Minibinder design against an Enterobacterales alpha/beta fold hydrolase

A tryptophan on one of the target's beta strands is the landmark of this site, with small hydrophobic residues on the strands beside it and helices along the flank. The target is an alpha/beta fold hydrolase from Enterobacterales, possibly a single domain of it, and the binder is a 63-residue miniprotein. All structures and outcomes described here are computed, and none is measured.

Target sequence: MNLDYQLDGPDDAPVIVLSNSLGTTRAMWQPQIEALTAHFRVLRYDTHGHGKTTKNGKVTLAQLGEDVIALLDHLNIDRAWFCGISMGGLTGLWLGRFARGRFHGLAVANT

Starting binder: MLVEITFIGLDPDDPDYPYDFDSPPHIERLEARNLEEARELMVRILIRGAKEHEERRRRRREQ

The two are predicted to dock like this:
Amino acid sequence: MNLDYQLDGPDDAPVIVLSNSLGTTRAMWQPQIEALTAHFRVLRYDTHGHGKTTKNGKVTLAQLGEDVIALLDHLNIDRAWFCGISMGGLTGLWLGRFARGRFHGLAVANT
Amino acid sequence: MLVEITFIGLDPDDPDYPYDFDSPPHIERLEARNLEEARELMVRILIRGAKEHEERRRRRREQ
């Protein structure tokens, strides 16, 4: 697995994937974890070239999206919710267009 | 600051939250004081929407 990730919350709850903005790690979501884990199993990961995830040369939107799909496959998650900001939001738009069957829905923002 | 959040529903089996690629997404515009508050508002709205979706899906399975 090329992505470093963590799971929080109940094992039997619906999964939500949190994707961070440029220049940040999955820690940016820490203040929201308590509220989210009341309802979801929360999957956070470090995007390509950030945090504990290693760089592999230049990064494309397709690679960012495919990394999320590979993570879901690795964890045997068939469908999840997705929440992304900035770069994570662009990742979400790619996922909605090219991998829609893997998600119940997406929330994307560009701040 | 103005925050614009786009919600895209992708569950073809949800009759109360249908989406296909020709349907416009739901967009909410919010004012936030800083980026931390923007994330809090985004997550609050997402939790509400996802909870409603999961409740509808649960009800369908119980029928």
């Amino acid at each position: 697995m090329n992505l470093d990730y963590q799971l929080d919350g109940p094992d039997d709850a619906p999964v939500i994937v949190l994707s961070n903005s440029l220049g940040t790690t999955r820690a940016m979501w820490q203040p929201q974890i308590e509220a989210l884990t009341a309802h979801f199993r929360v999957l956070r990961y470090d995007t390509h070239g950030h945090g504990k995830t290693t760089k592999n040369g230049k990064v494309t939107l397709a690679q960012l999206g495919e990394d999320v799909i590979a993570l879901l496959d690795h964890l045997n998650i068939d469908r999840a919710w997705f929440c992304g900001i900035s770069m994570g939001g662009l990742t979400g738009l790619w996922l909605g267009r090219f991998a829609r069957g893997r998600f119940h829905g997406l929330a994307v923002a560009n701040t | 600051m103005l925050v614009e959040i786009t919600f895209i529903g992708l569950d073809p089996d949800d009759p109360d939250y249908p989406y296909d690629f020709d349907s416009p997404p739901h967009i909410e515009r919010l004012e936030a004081r800083n980026l931390e508050e923007a994330r809090e508002l985004m997550v609050r709205i997402l939790i509400r929407g996802a909870k409603e979706h999961e409740e509808r899906r649960r009800r369908r399975r119980e029928q």

In the starting model, the binder's first strand pairs with the target strand that carries Leu106 and Val108. The loop that follows passes the target's His104 and Arg79, and the binder's helix lies across the target's Ile16, Trp81, Cys83 and neighboring helical residues. Each variant is made from the best design so far, called the current lead, and is compared with it.

Ala50 to Lys, in the binder's helix, is predicted to improve binding. Alanine rests against the target's Phe40 and Trp81, and lysine keeps both partners. Its long hydrocarbon stem may cover these rings better than a methyl group can, while leaving the charged tip in water. Elsewhere, the binder's Glu4 gains a backbone hydrogen bond to the target's Asn110, and the binder's Asp11 loses its salt bridge to the target's Arg79. This variant becomes the current lead.

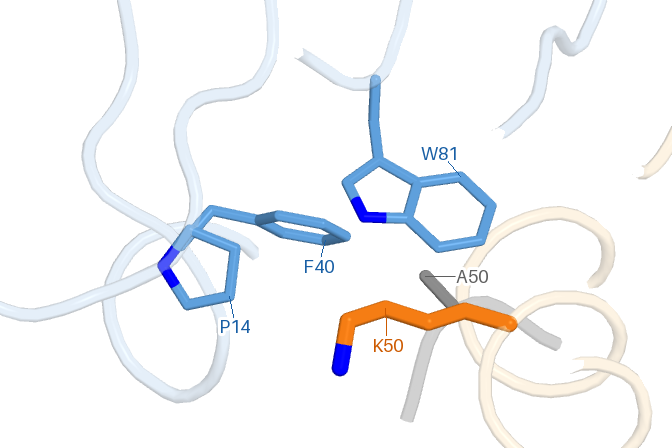
Ala50 to Lys, with the old side chain in gray, the new one in orange, and the target's Pro14, Phe40 and Trp81 in blue. The close-ups each come from a single predicted structure, whose polar contacts are dashed; the text follows the consensus of the predictions, so the two can differ.

With Val3 to Ile, in the binder's first strand, computed binding goes up. Valine only grazes the target's Ala109 and Asn110, and isoleucine makes similarly light contact with Asn110 and Thr111. The extra carbon preserves a branched shape that suits a strand, but such faint contacts do not explain the gain. Ile3 is carried forward.

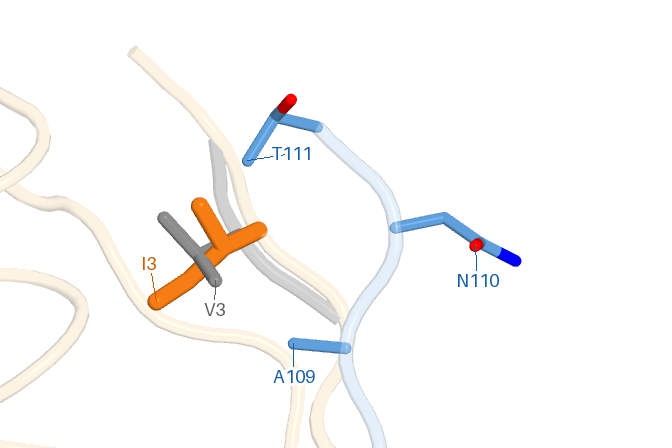
Val3 to Ile, shown with the target's Ala109, Asn110 and Thr111.

Met1 to Gly at the binder's N-terminus, together with Phe7 to Trp in the first strand, gives higher predicted affinity. Glycine gives up methionine's contact with the target's Thr111. Phenylalanine lies against the target's Trp81, while the broader tryptophan also covers Gly105, Leu106 and Ala107. In the binder's loop, Pro12 now meets the target's Gly101, and Asp13 forms a salt bridge with the target's Arg79. Wider coverage of the sheet is a plausible reason for the gain, though neither mutation can be credited alone. Both enter the current lead.

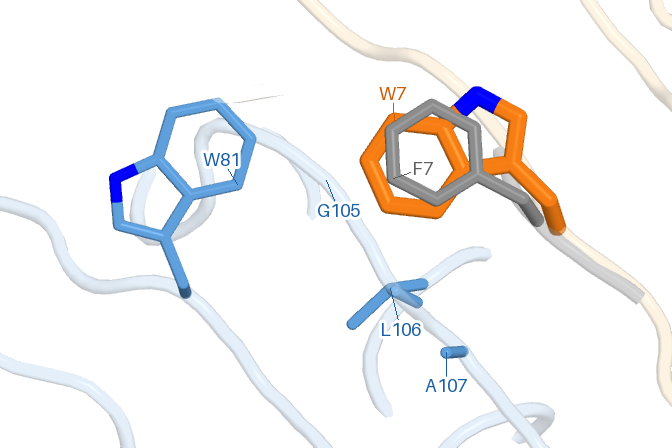
Phe7 to Trp, shown with the target's Trp81, Gly105, Leu106 and Ala107.

The pairing of Asp13 to Glu in the loop with Arg59 to Ala near the helix's end is computed to be unfavorable. Glutamate keeps the negative charge but loses the salt bridge to the target's Arg79, and the neighboring binder residue Pro12 comes away from the target's Arg79 and Gly101. Position 59 has no stable contact in either form. The longer acid may fit the loop poorly, but an indirect effect of the alanine cannot be excluded. Neither mutation is kept.

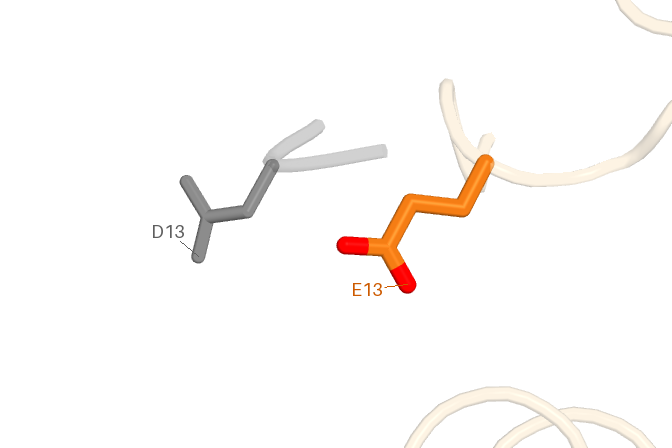
Asp13 to Glu, with the old binder laid onto the new pose and no target residue near enough to be drawn.

When Leu46 in the helix changes to Arg, predicted affinity is much lower. Leucine sits in a hydrophobic patch formed by the target's Ile16, Trp81, Cys83 and Ala107. Arginine retains only Trp81 from this group and leans toward Phe40, and the binder's loop also loses its hold on the target's Arg79. The patch offers no acidic partner, so a long, charged side chain is probably a poor substitute for a compact nonpolar one. Leu46 stays.

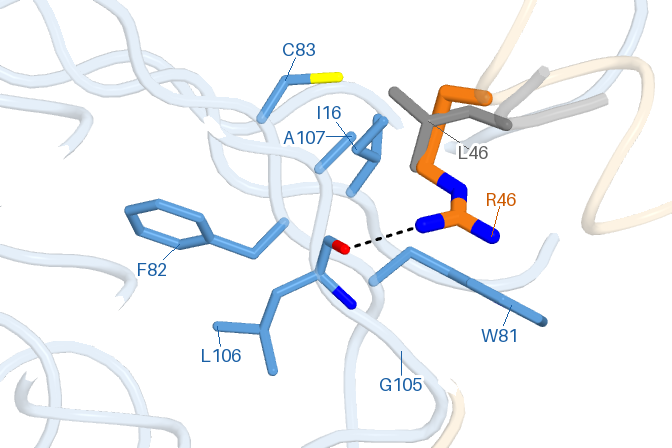
Leu46 to Arg, shown with target residues including Ile16, Trp81, Cys83 and Ala107.

Trp7 to Phe in the strand, combined with Asp20 to Glu in the loop, leaves computed binding about the same. Phenylalanine still covers the target's Trp81, Gly105 and Leu106, though it misses Ala107, and neither acid at position 20 has a lasting contact. The binder's Pro12 and Asp13 lose their partners, while its Ser23 and Lys50 gain hydrogen bonds to the target's Arg100 and His39, respectively. The smaller ring appears adequate in this combination, which cautions against treating tryptophan as essential. The current lead is unchanged.

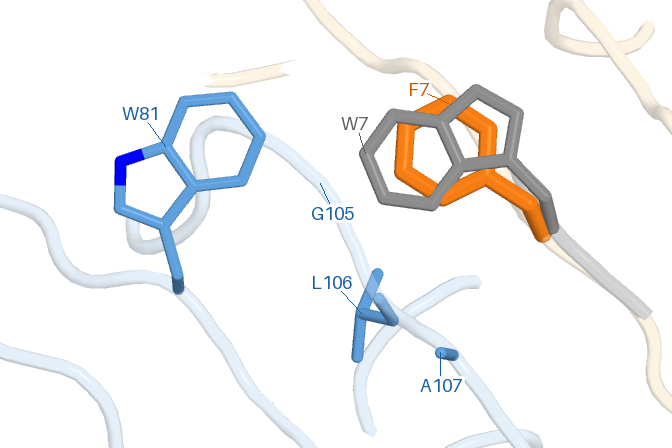
Trp7 to Phe, shown with the target's Trp81, Gly105, Leu106 and Ala107.

Leu46 to Phe, in the helix, is predicted to impair binding severely. The ring keeps leucine's contacts with the target's Ile16, Trp81, Cys83 and Ala107 and adds Phe40 and Phe82, but the binder's nearby Met42 loses touch with the target's Val108. The ring may be too bulky to let the helix seat properly. Taken with the arginine result, this suggests that the patch selects for size and shape as well as hydrophobicity. The mutation is dropped.

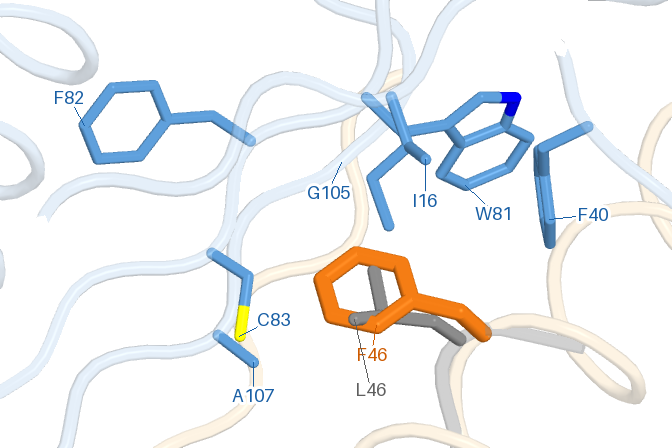
Leu46 to Phe, shown with target residues including Ile16, Phe40, Trp81, Phe82, Cys83 and Ala107.

With Ile3 to Ser and Ile5 to Trp, both in the first strand, computed binding goes down sharply. Isoleucine at position 3 rests on the target's Thr111, whereas serine merely brushes Asn110. At position 5, light contact with the target's Val108 and Ala109 gives way to firmer packing on Ala109. The binder's Leu46 also separates from the target's Trp81. Either the loss of a hydrophobic side chain or crowding by the large ring could be responsible, and both isoleucines remain.

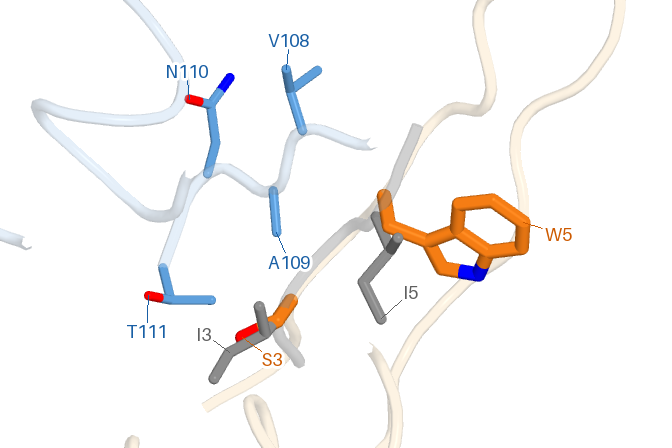
Ile3 to Ser and Ile5 to Trp, shown with the target's Val108, Ala109, Asn110 and Thr111.

For Ile47 to Leu, in the helix, predicted affinity is lower. Isoleucine lies against the target's His39, and leucine reaches both His39 and Phe40. No contact is lost, so the contacts alone do not account for the drop. The two side chains are the same size, but leucine branches farther from the backbone, which may fit less well against the target's helix. The current lead keeps Ile47.

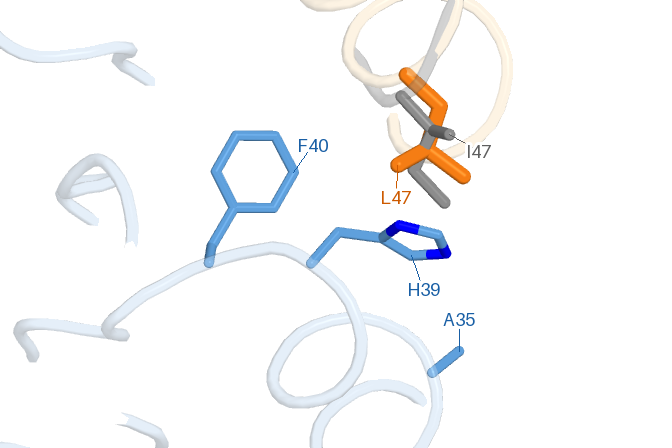
Ile47 to Leu, shown with the target's Ala35, His39 and Phe40.

Changing Trp7 to Ile in the strand is computed to be unfavorable. Of tryptophan's partners on the target, isoleucine keeps Ala107 and gives up Trp81, Gly105 and Leu106. The salt bridge from the binder's Asp13 to the target's Arg79 also disappears. Isoleucine generally suits a strand, but this surface seems to call for the reach and flat face that tryptophan and phenylalanine share. Trp7 is retained.

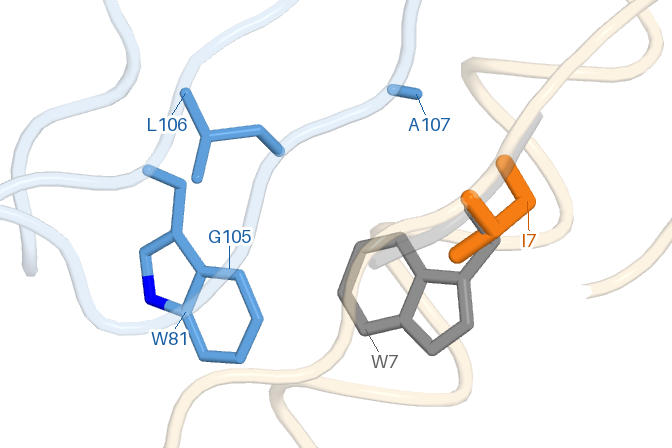
Trp7 to Ile, shown with the target's Trp81, Gly105, Leu106 and Ala107.

A variant carrying Asp13 to Glu in the loop and Ile47 to Met in the helix has far lower predicted affinity. Glutamate again fails to pair with the target's Arg79, and the binder's Pro12 again loses the target's Arg79 and Gly101. Methionine keeps isoleucine's contact with the target's His39 and extends to Phe40. A loosened loop and a poorer helix fit could both contribute, and this variant cannot separate them. It is set aside.

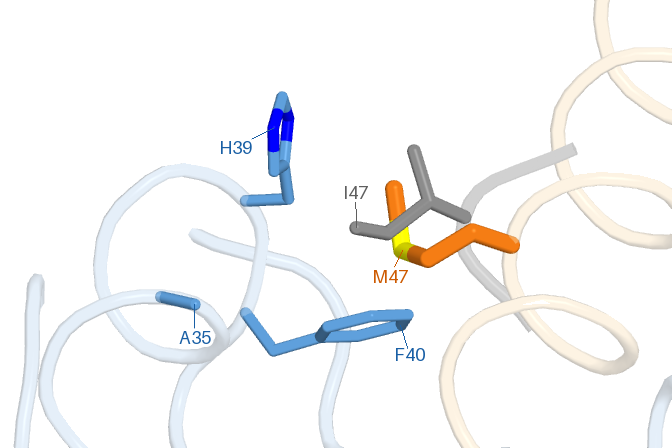
Ile47 to Met, shown with the target's Ala35, His39 and Phe40.

Ile47 to Val, in the helix, has little effect on computed binding. Valine rests on the target's His39 just as isoleucine does. In the loop, the binder's Phe21 gains contact with the target's Gly96, and its Asp22 forms a salt bridge with the target's Arg97. Valine and isoleucine both branch at the beta carbon, which may matter more here than the extra methyl group. With no clear gain, the current lead stands.

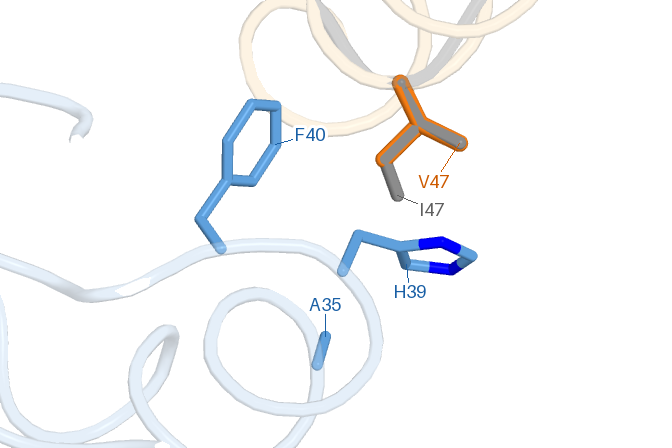
Ile47 to Val, shown with the target's Ala35, His39 and Phe40.

After Pro12 to Met, in the binder's loop, computed binding goes down steeply. Proline nestles against the target's Arg79 and Gly101, while methionine turns to Arg100. The helix is affected too, as the binder's Arg39, Met42 and Leu46 lose the target's Ile85, Ala107 and Trp81, respectively. Proline restricts the backbone, so replacing it may relax a loop shape that helps position the rest of the binder. Pro12 stays.

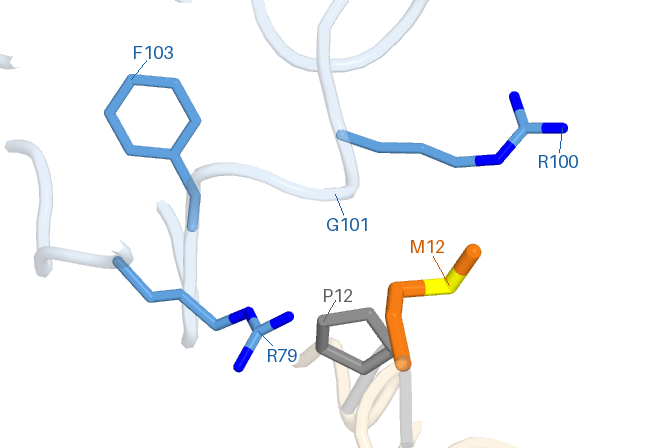
Pro12 to Met, shown with the target's Arg79, Arg100, Gly101 and Phe103.

Met42 to Tyr, in the helix, is computed to be strongly unfavorable. Methionine fits among the target's Cys83, Ile85, Ala107, Val108 and Ala109. Tyrosine keeps all of these, reaches Trp29 and forms a hydrogen bond with the backbone of Gly84, but the binder's Leu46 loses the target's Trp81. A rigid ring with a polar tip probably fits this pocket less well than a flexible nonpolar chain, despite its added contacts. The mutation is not adopted.

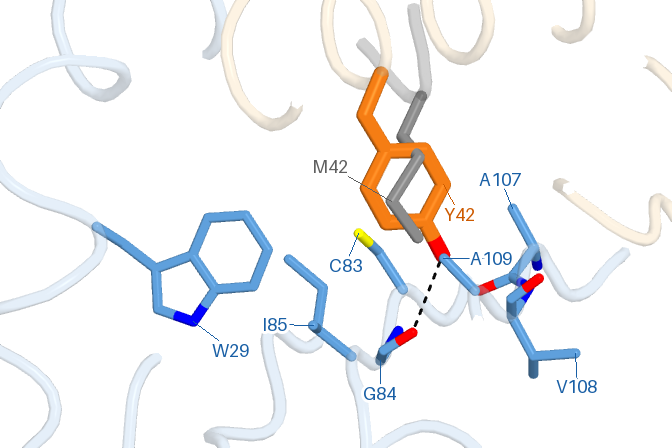
Met42 to Tyr, shown with target residues including Trp29, Cys83, Gly84, Ile85 and Ala109.

His53 to Leu, farther along the helix, is predicted to impair binding. Both side chains touch the target's Trp81 and His104, so the direct contacts offer no explanation. In the loop, the binder's Pro12 loses the target's Gly101 and its Asp13 salt bridge breaks, although similar losses accompany an earlier neutral variant. Histidine's flat, polar ring may simply suit the neighboring rings better than leucine does. His53 remains.

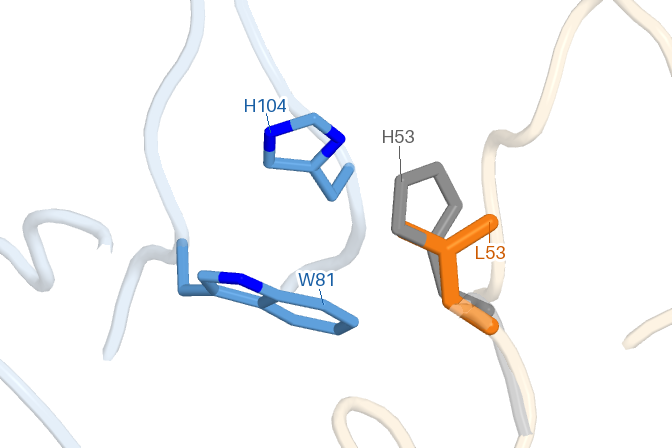
His53 to Leu, shown with the target's Trp81 and His104.

Replacing Met42 with Gln in the helix makes predicted affinity much lower. Glutamine forms hydrogen bonds with the target's backbone at Gly84 and Ala107, but of methionine's packing partners it keeps only Cys83. The binder's loop also lets go of the target's Arg79 and Gly101. Glutamine is close to methionine in length, so polarity is the likely problem. As with tyrosine, hydrogen bonding does not appear to make up for a poorer nonpolar fit. The current lead keeps Met42.

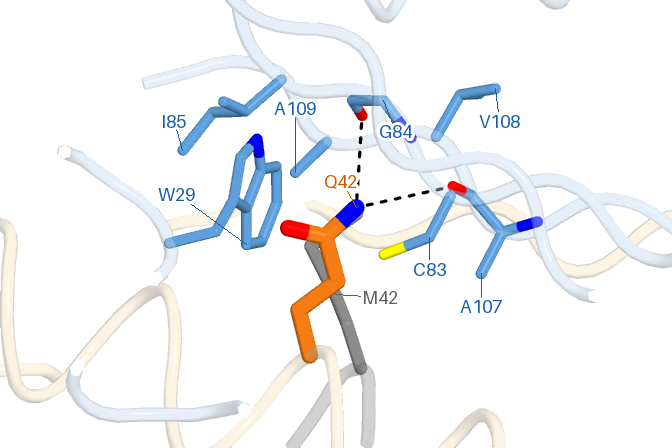
Met42 to Gln, shown with target residues including Cys83, Gly84, Ile85 and Ala107.

With Glu54 to Leu, toward the end of the helix, predicted affinity is essentially unchanged. Glutamate only skims the target's Pro14, and leucine has no persistent contact. The binder's Lys50 trades packing against the target's His39 for a hydrogen bond to its backbone. Position 54 seems to lie at the rim of the interface, where a hydrophobic side chain has little to cover. The mutation is not carried forward.

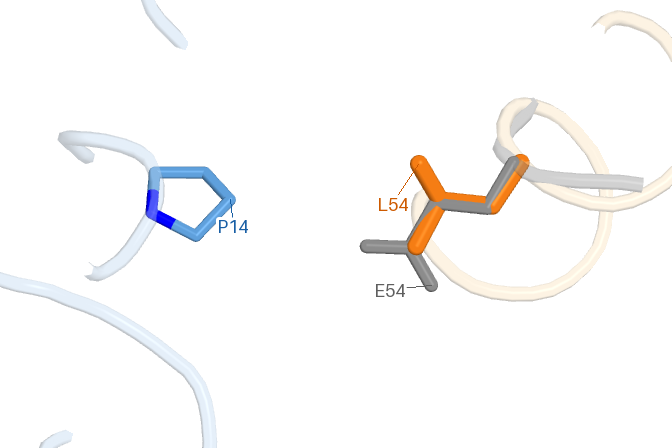
Glu54 to Leu, shown with the target's Pro14.

Ile47 to Met, on its own in the helix, is predicted to impair binding greatly. Methionine keeps the contact with the target's His39 and adds Phe40, as leucine does. This mutation therefore suffices for a large computed loss without any change at the binder's Asp13. The contacts do not show why, but the series at position 47 suggests a preference for a compact, beta-branched side chain. Ile47 is kept.

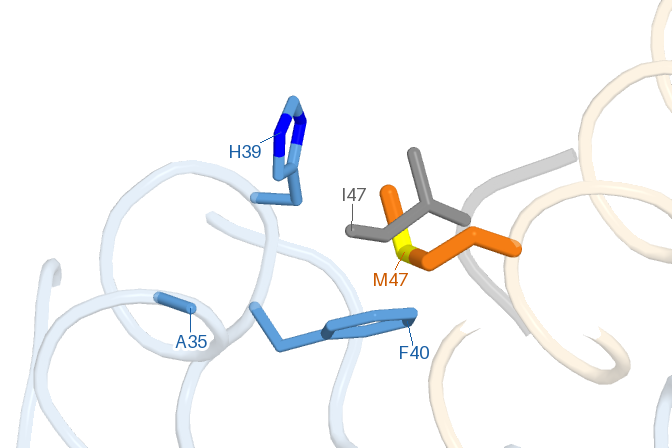
Ile47 to Met as a single mutation, shown with the target's Ala35, His39 and Phe40.

The best design overall carries Met1 to Gly, Val3 to Ile, Phe7 to Trp and Ala50 to Lys. Its predicted affinity is much higher than that of the starting binder, and its interface is modelled with confidence.

Final binder: GLIEITWIGLDPDDPDYPYDFDSPPHIERLEARNLEEARELMVRILIRGKKEHEERRRRRREQ

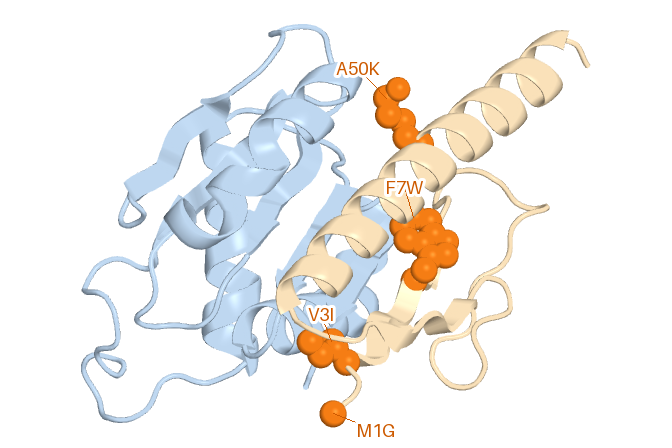
The final complex, with the target in pale blue, the binder in pale orange, and the side chains that differ from the start as orange spheres.

The predictions favor a binder that extends the target's sheet and lays a closely fitting helix across it. Backbone hydrogen bonds from the binder's Thr6, Ile8 and Leu10 to the target's Val108, Leu106 and His104 set the register. Along that strand, isoleucine is favored over valine at position 3, and an aromatic ring at position 7 covers the target's Trp81. In the loop, the models favor keeping Pro12. Asp13 pairs with the target's Arg79, though its replacement is only tested alongside other mutations.

On the binder's helix, the predictions favor flexible, nonpolar methionine at position 42, by the target's Cys83 and Ile85, and leucine at position 46, by the target's Ile16 and Ala107. Position 47 prefers isoleucine or valine against the target's His39, while Lys50 and His53 suit the surface around the target's Trp81. The choices computed to be worth avoiding are polar groups or aromatic rings at positions 42 and 46, leucine or methionine at 47, isoleucine at 7, methionine at 12 and leucine at 53. On this target, a side chain that fits its place is generally predicted to do better than one that merely touches more residues.